The target is an F420-dependent enzyme from Streptomycetaceae: MRLPGRVDRPAFRVNRLPGPPATAPAPPAAYASPMADVRNPTPEYLAFWRERHVCTLTTLRPDGTPHVVPVGVTYDPEAGVARVITGKGTRKVANILAAGPEGARVAVCQMHKARWATLEGRAAIRTEPEAVADAVSRYAERYERTPRPNPERIVIEIALDRALGNA

The starting binder is a nanobody (VHH) of 121 residues: QVQLQESGGGLVQAGGSLRLSCAASGRTAGIYAMGWYRQAPGKERELVATIGVSGITKYADSVRGRFTIARDNAKNTVYLQMNSLNPEDTAVYYCNAKRAGYGTRRTDDYWGQGTQVTVSS

In silico complex, binder last:
């Protein structure tokens, strides 16, 4: 029988967590299935991304702090990308441009009750009129509305390398 | 403001195949789905197949397994491969494009002029 009142708990054991590696570590799999190939999702995972859900986009500011805002997302497994349409003068776009030519590490997440899904990858900005028109059409398919005309509209195109979730 | 050009119709023997094409031009931004409807004489126009810009497909039960719809997003073109044709498939086939309304959930439909498909015994 263990003596009561023992509280020398682990205040000291977490203070020296290892720093992250120079490259991004593999994502944890504790409560999510190991990632399916982003180009070959299960039908259920893909169906969840086709339902109308507001998503979040996480980007990092230059000082490393997170910026999280609501966005619409479309997932294209054939091309291995996700797309976010937005205005070019926004903080999320500035954060991506600041990361340089290799692209910014970003994540998009959606949830509905206990179901959740996250797509991760490197984001770059597309401004070509054809790319913007295609992204608007994909948005209209998912969200059943065309966004207001916006001459400042651009596409955040995320080259995906991880898919997480319990959907 | 969206123009649809169909091609590929014609006369074919039962058991044969045809491939229909439909190219969209004009103001194509916001077109989220394209597809094919058909109308036989004395009947209402009915859905045959649709495909969304993301590749989501829907087929009428009467054509499932025999017809395949595909799209080329770069060309704003959809194709309907029709196999194992039978005389009941005889109809005028109309291309359709759906564009979501600005700021609303209203959908605008655009239609081609139609192409005749005739399947003989």

The site centers on a helical stretch of the target from Ala133 to Glu141, the loop that follows from Glu144 to Pro149, and Arg50 on another helix. At the start, the binder's CDR1 hydrogen-bonds to target Ser137 through the backbones of Gly30 and Ile31, and rests Tyr32 on target Ala140 and Glu141. In CDR2, Val53 lies against the helix, Ser54 hydrogen-bonds to target Glu141, and Ile56 leans on target Arg50. In CDR3, Tyr102 meets target Pro149.

Numbering runs sequentially along each chain and follows no antibody scheme. Each step changes the parent, the best binder so far. The structures here are computed, so read every effect on binding as a prediction rather than a measurement.

Q: What happens when G30S, V53I and A100E are made together?

A: Predicted affinity falls sharply. In the parent, Gly30 and Val53 sit against the target helix, while Ala100 grazes target Ala140 and Thr146. The variant has no reliable placement on the target. All three side chains grow, so crowding is plausible, but no single change can be blamed.

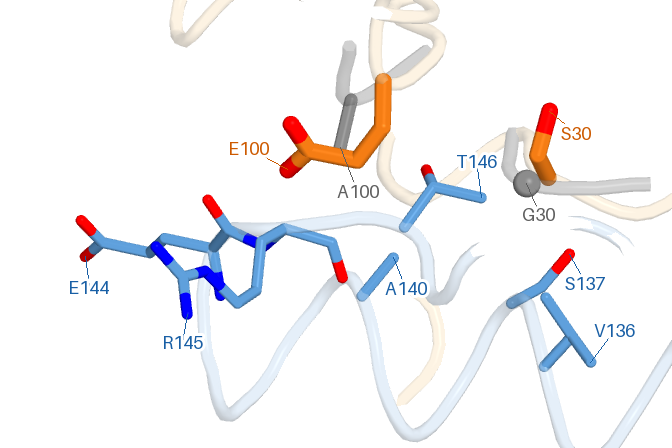
A100E and G30S are overlaid on the parent's pose near target Ser137, Ala140 and Thr146, with old side chains gray, new ones orange and target residues blue. Dashes in these pictures mark polar contacts in a single prediction; the text counts only contacts that most of the models share.

Q: How does the combination of Y32D, Y102R and G103R fare?

A: It is predicted to diminish binding greatly, and no convincing pose emerges. The binder gives up two rings, one on target Ala140 and Glu141 and one on Pro149, and puts a long side chain where Gly103 brushed target Thr146. An aspartate near target Glu141 may also be repelled, though these effects cannot be separated.

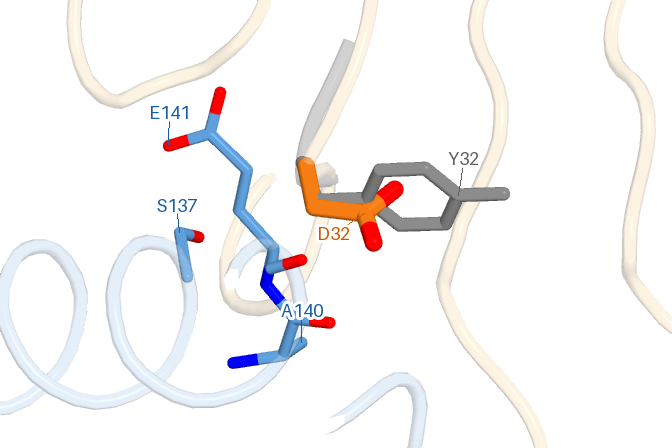
Y32D is overlaid on the parent's pose beside target Ser137, Ala140 and Glu141.

Q: What does T28I do in CDR1?

A: Predicted affinity rises. Binder Thr28 has no lasting contact, whereas Ile28 just reaches target Ser137. Elsewhere, binder Tyr102 gains packing on target Thr146, and binder Arg105 comes near the like-charged target Arg145. So light a touch hardly explains the gain, but the larger, nonpolar side chain may help seat the loop. T28I is carried forward.

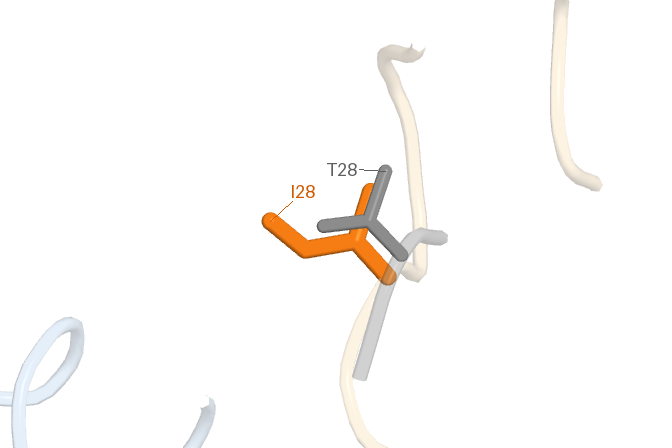
T28I is shown with no target residue close enough to draw.

Q: What follows from V53Q in CDR2?

A: Predicted affinity falls a long way. The parent's Val53 fits against target Ser137, Arg138 and Glu141, and with glutamine the binder cannot be placed with confidence. In this parent, a longer, flexible polar side chain may be a poor substitute for compact packing.

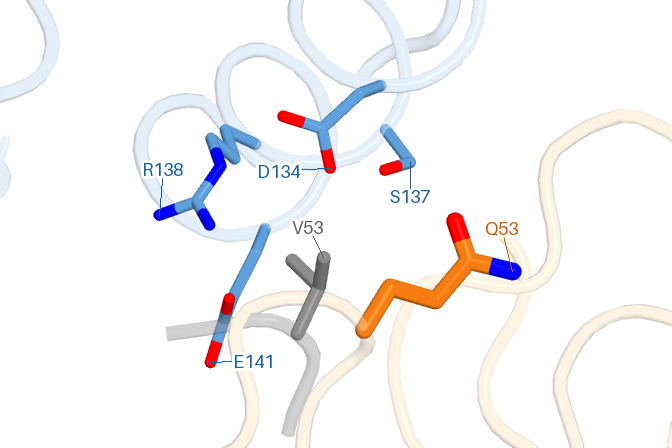
V53Q is shown with target Asp134, Ser137, Arg138 and Glu141.

Q: And if Y102R is made alone?

A: This change is predicted to diminish binding severely. Binder Tyr102 lies on target Thr146 and Pro149, but arginine finds no stable partner. Binder Gly101 and Gly103 also lose their backbone hydrogen bonds with target Thr146, and binder Ala29 leaves target Ala133. Aromatic rings stack well on proline, and this one probably steadies CDR3 against the target loop.

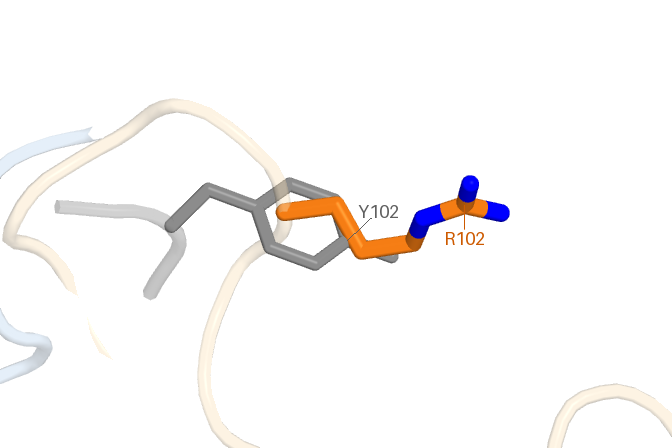
Y102R is shown with the parent overlaid on the variant's pose and no target residue near enough to draw.

Q: Where does I56T take the design?

A: Predicted affinity falls steeply. Binder Ile56 rests on target Arg50, while Thr56 meets the target's Gly100 and Pro101 in a shifted pose. Binder Arg105 also moves away from target Arg145. Arginine has a hydrocarbon stem, which likely suits isoleucine better than the smaller, more polar threonine.

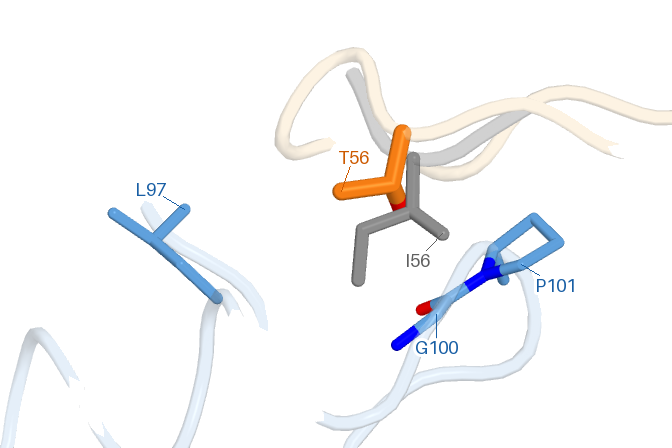
I56T is shown near target Leu97, Gly100 and Pro101, with the parent overlaid on the variant's pose.

Q: What is the effect of I31Y?

A: There is a large fall in predicted affinity. Binder Ile31 hydrogen-bonds to target Ser137 through its backbone, and the tyrosine variant yields no trustworthy pose. With the main chain so close to the helix, there may be too little room for a ring.

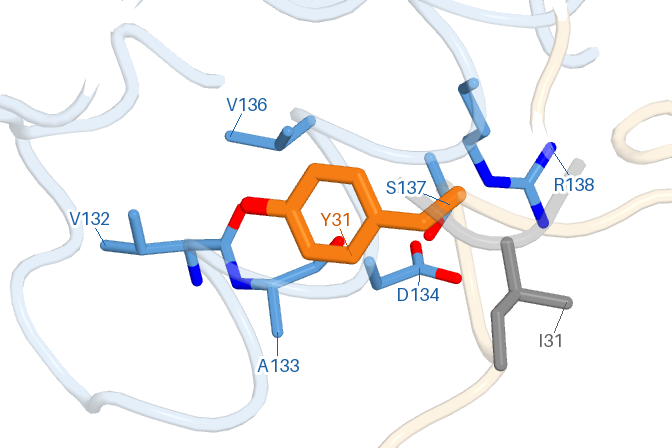
I31Y is overlaid on the parent's pose near target Ala133, Asp134, Val136 and Ser137.

Q: How does CDR3 respond to G101N?

A: The change is predicted to diminish binding strongly. Binder Gly101 pairs backbone to backbone with target Thr146. Asn101 still hydrogen-bonds to that residue, but the pose moves. Binder Ala100 and Arg105 gain contacts with target Thr146, and binder Tyr102 with target Val136. Meanwhile, CDR1 loses Ala29's packing on target Ala133 and the bonds from Gly30 and Ile31 to target Ser137. Glycine seems to let both binder loops engage at once.

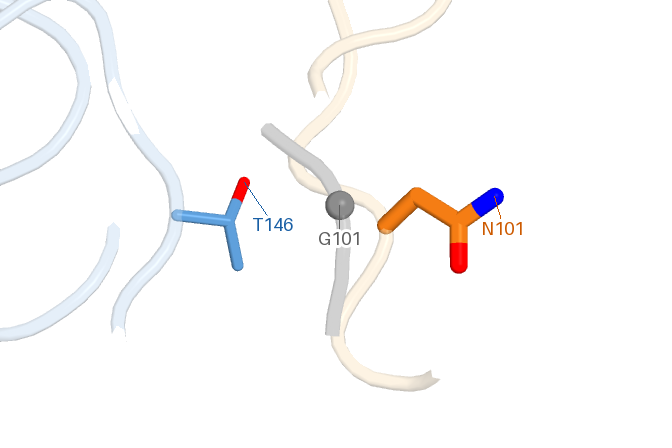
G101N is shown beside target Thr146, with the parent overlaid on the variant's pose.

Q: What comes of R106A?

A: Predicted affinity is essentially unchanged. Neither arginine nor alanine at binder position 106 keeps a contact with the target. Binder Arg105 no longer sits near target Arg145, but this brings no evident benefit, and the parent stays as it is.

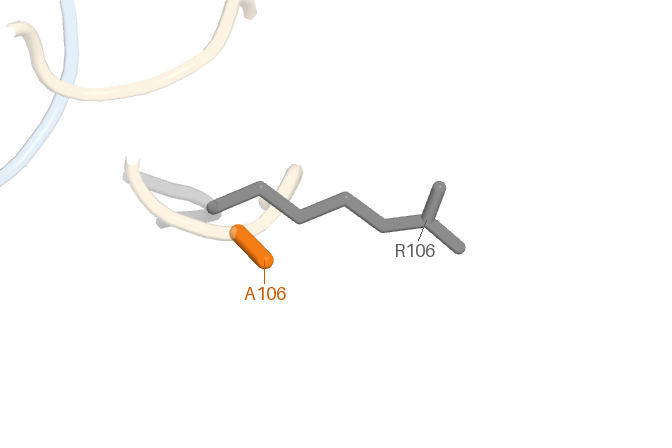
R106A is shown without target residues, as none lies close enough.

Q: What about G52K, S54Q and A100Y in one step?

A: Together they are predicted to diminish binding drastically. In the parent, Gly52 skims target Glu141, Ser54 hydrogen-bonds to it, and Ala100 contacts target Arg145 and Thr146. The variant's placement is uncertain. Three small residues near the target all become larger, which suggests crowding without showing where.

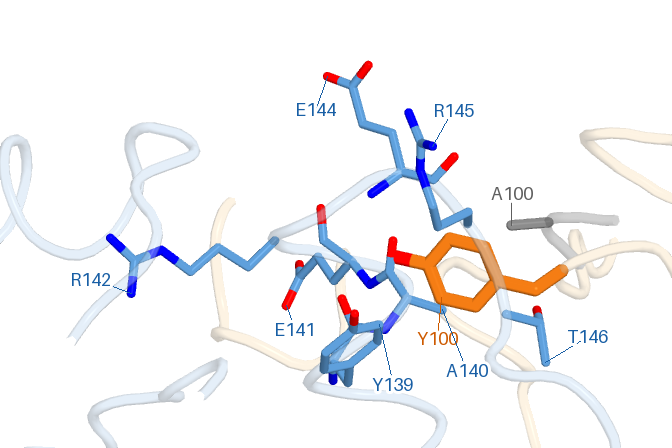
A100Y is overlaid on the parent's pose among target Ala140, Glu141, Glu144, Arg145 and Thr146.

Q: What does R27Y do in CDR1?

A: It is predicted to boost binding greatly. Binder Arg27 makes no persistent contact, while Tyr27 lightly touches target Pro149. Binder Ala100 gains packing on target Glu144, and binder Arg105 is no longer close to target Arg145. Shedding a positive charge near an arginine-bearing target loop may help, as may offering a ring to proline, though the direct contact is small for such a gain. R27Y joins T28I in the parent.

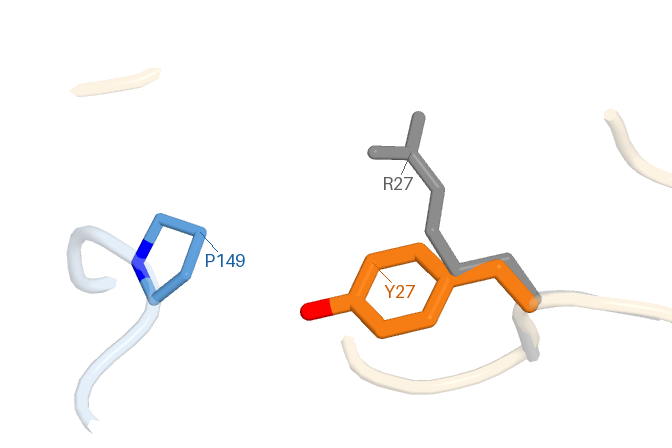
R27Y is shown with target Pro149.

Q: How does S54N compare with the parent?

A: Predicted affinity falls sharply. Like serine, binder Asn54 hydrogen-bonds to target Glu141 through both backbone and side chain, and it adds packing there. The contacts do not explain the loss. The larger amide may keep those bonds only with poorer geometry.

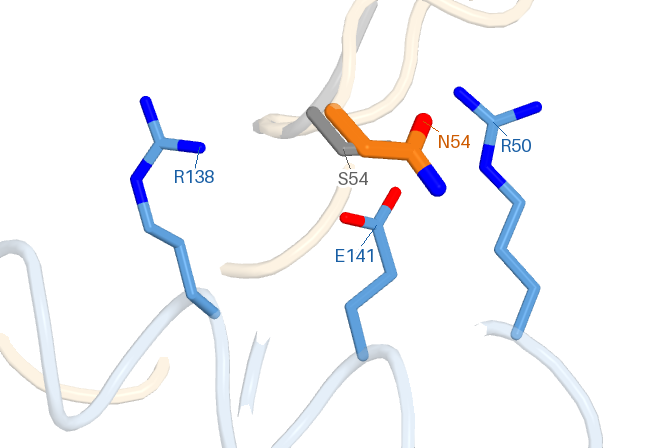
S54N is shown with target Arg50, Arg138 and Glu141.

Q: What happens with G103H?

A: Predicted affinity falls. Binder Gly103 lightly contacts target Arg145 and Thr146, whereas His103 lies against target Arg148. The new packing apparently does not repay its cost, perhaps because glycine allows a backbone shape that histidine adopts less easily.

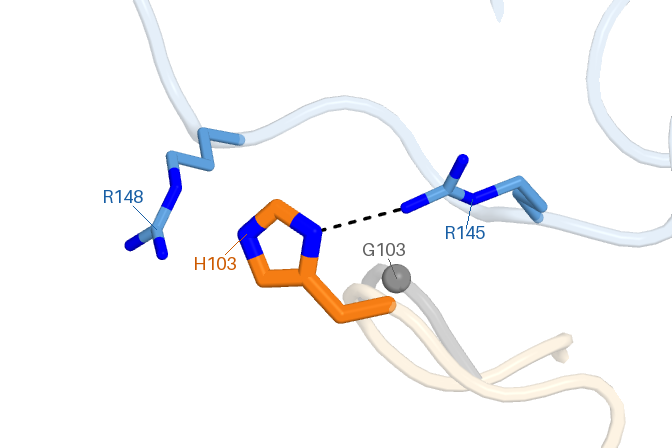
G103H is shown with target Arg145 and Arg148.

Q: What is the result of V53F?

A: Phenylalanine is predicted to diminish binding by a wide margin. Like valine, it contacts target Ser137 and Arg138. It also reaches target Asp134 and trades packing on Glu141 for a backbone hydrogen bond. However, binder Ile28 loses its backbone bond to target Ser137, and binder Ala29 comes off target Ala133 and Val136. The rigid ring may lever CDR1 away from the helix.

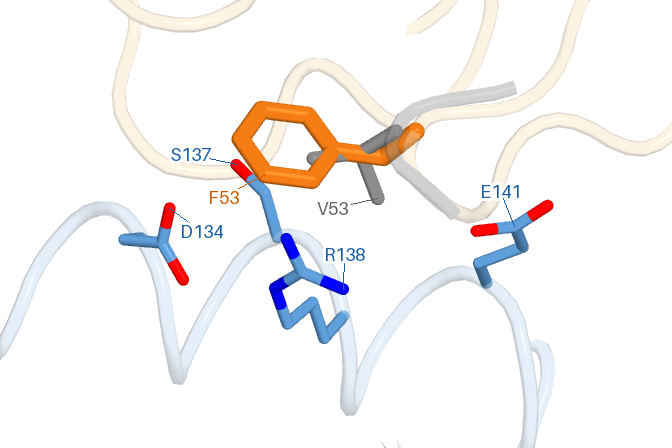
V53F is shown with target Asp134, Ser137, Arg138 and Glu141.

Q: How do V53Q, R106A and D108E perform together?

A: They are predicted to diminish binding. Binder Gln53 keeps valine's packing on target Ser137 and Arg138, hydrogen-bonds to Asp134, and now engages Glu141 through a backbone bond. Binder positions 106 and 108 have no consistent contact before or after. The contacts offer no clear reason for the loss, and none of the changes is isolated.

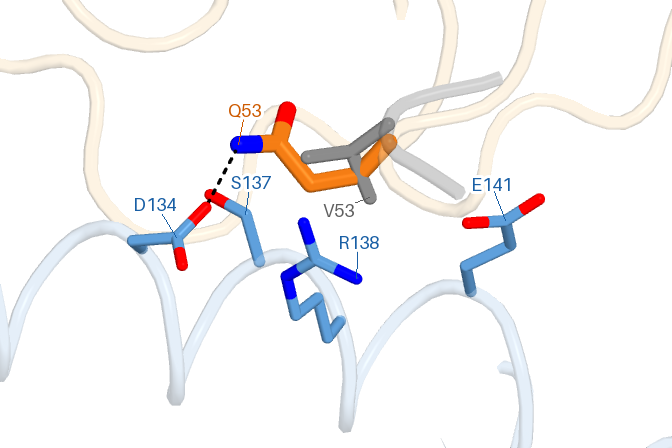
V53Q is shown beside target Asp134, Ser137, Arg138 and Glu141.

Q: How do A33R, V53Q and R106A perform together?

A: Predicted affinity rises, and all three are kept. Binder Gln53 makes the same contacts as in the previous step. Binder Arg33, unlike alanine, just reaches target Glu141, while position 106 still has no regular partner. Binder Tyr102 and Arg105 gain backbone hydrogen bonds to target Arg145, and binder Ala100 loses its packing on target Glu144. Attraction between binder Arg33 and target Glu141 is a plausible contributor, but this step differs from the previous one both by adding A33R and by omitting D108E, so the credit belongs to the combination.

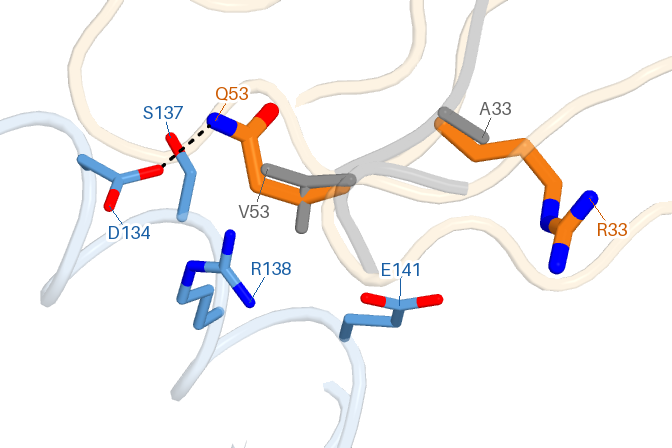
V53Q and A33R are shown with target Asp134, Ser137, Arg138 and Glu141.

The best design carries R27Y, T28I, A33R, V53Q and R106A, with a confidently modeled interface and a predicted affinity far above that of the start: QVQLQESGGGLVQAGGSLRLSCAASGYIAGIYRMGWYRQAPGKERELVATIGQSGITKYADSVRGRFTIARDNAKNTVYLQMNSLNPEDTAVYYCNAKRAGYGTRATDDYWGQGTQVTVSS

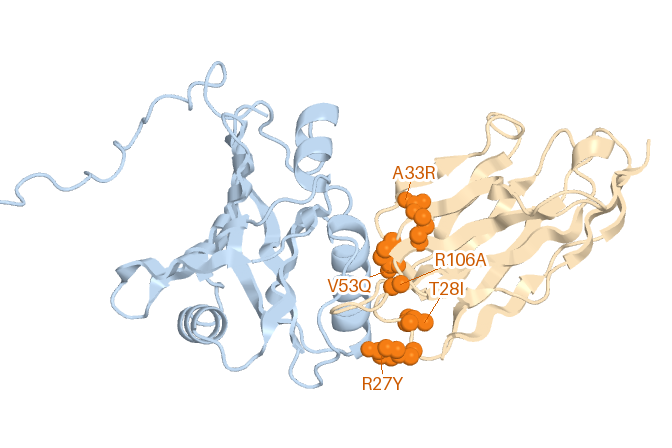
The whole final complex is shown with the target pale blue, the binder pale orange and the side chains that differ from the start as orange spheres.

The predictions favor a binder that holds the target's helix and the following loop together, largely through its own backbone. In CDR1, Ile28, Gly30 and Ile31 make backbone hydrogen bonds to target Ser137, flanked by the small Ala29 on target Ala133 and Val136 and the aromatic Tyr32 on target Ala140 and Glu141.

In CDR2, they favor a small hydroxyl side chain at 54 for target Glu141 and a nonpolar isoleucine at 56 for target Arg50. Position 53 depends on context: compact valine serves well, and glutamine reaching target Asp134 comes out ahead only alongside A33R and R106A in the parent carrying Tyr27.

In CDR3, they favor glycines at 101 and 103, whose backbones bond to target Thr146 and Arg145 respectively, and an aromatic ring at 102 against target Thr146, Arg148 and Pro149. Binder Ala100 fits where helix meets loop, although larger residues there are tested only in combinations.

The changes to avoid, by these predictions, are rings at binder positions 31 and 53, an amide at 54, threonine at 56, arginine at 102, and added bulk at the two CDR3 glycines. An extra contact is no guarantee of higher predicted affinity, especially when CDR1 loses its hold on the helix. The single changes that help lie at the rim of the interface, where an aromatic residue at 27 and a nonpolar one at 28 touch the target lightly and leave the central contacts intact.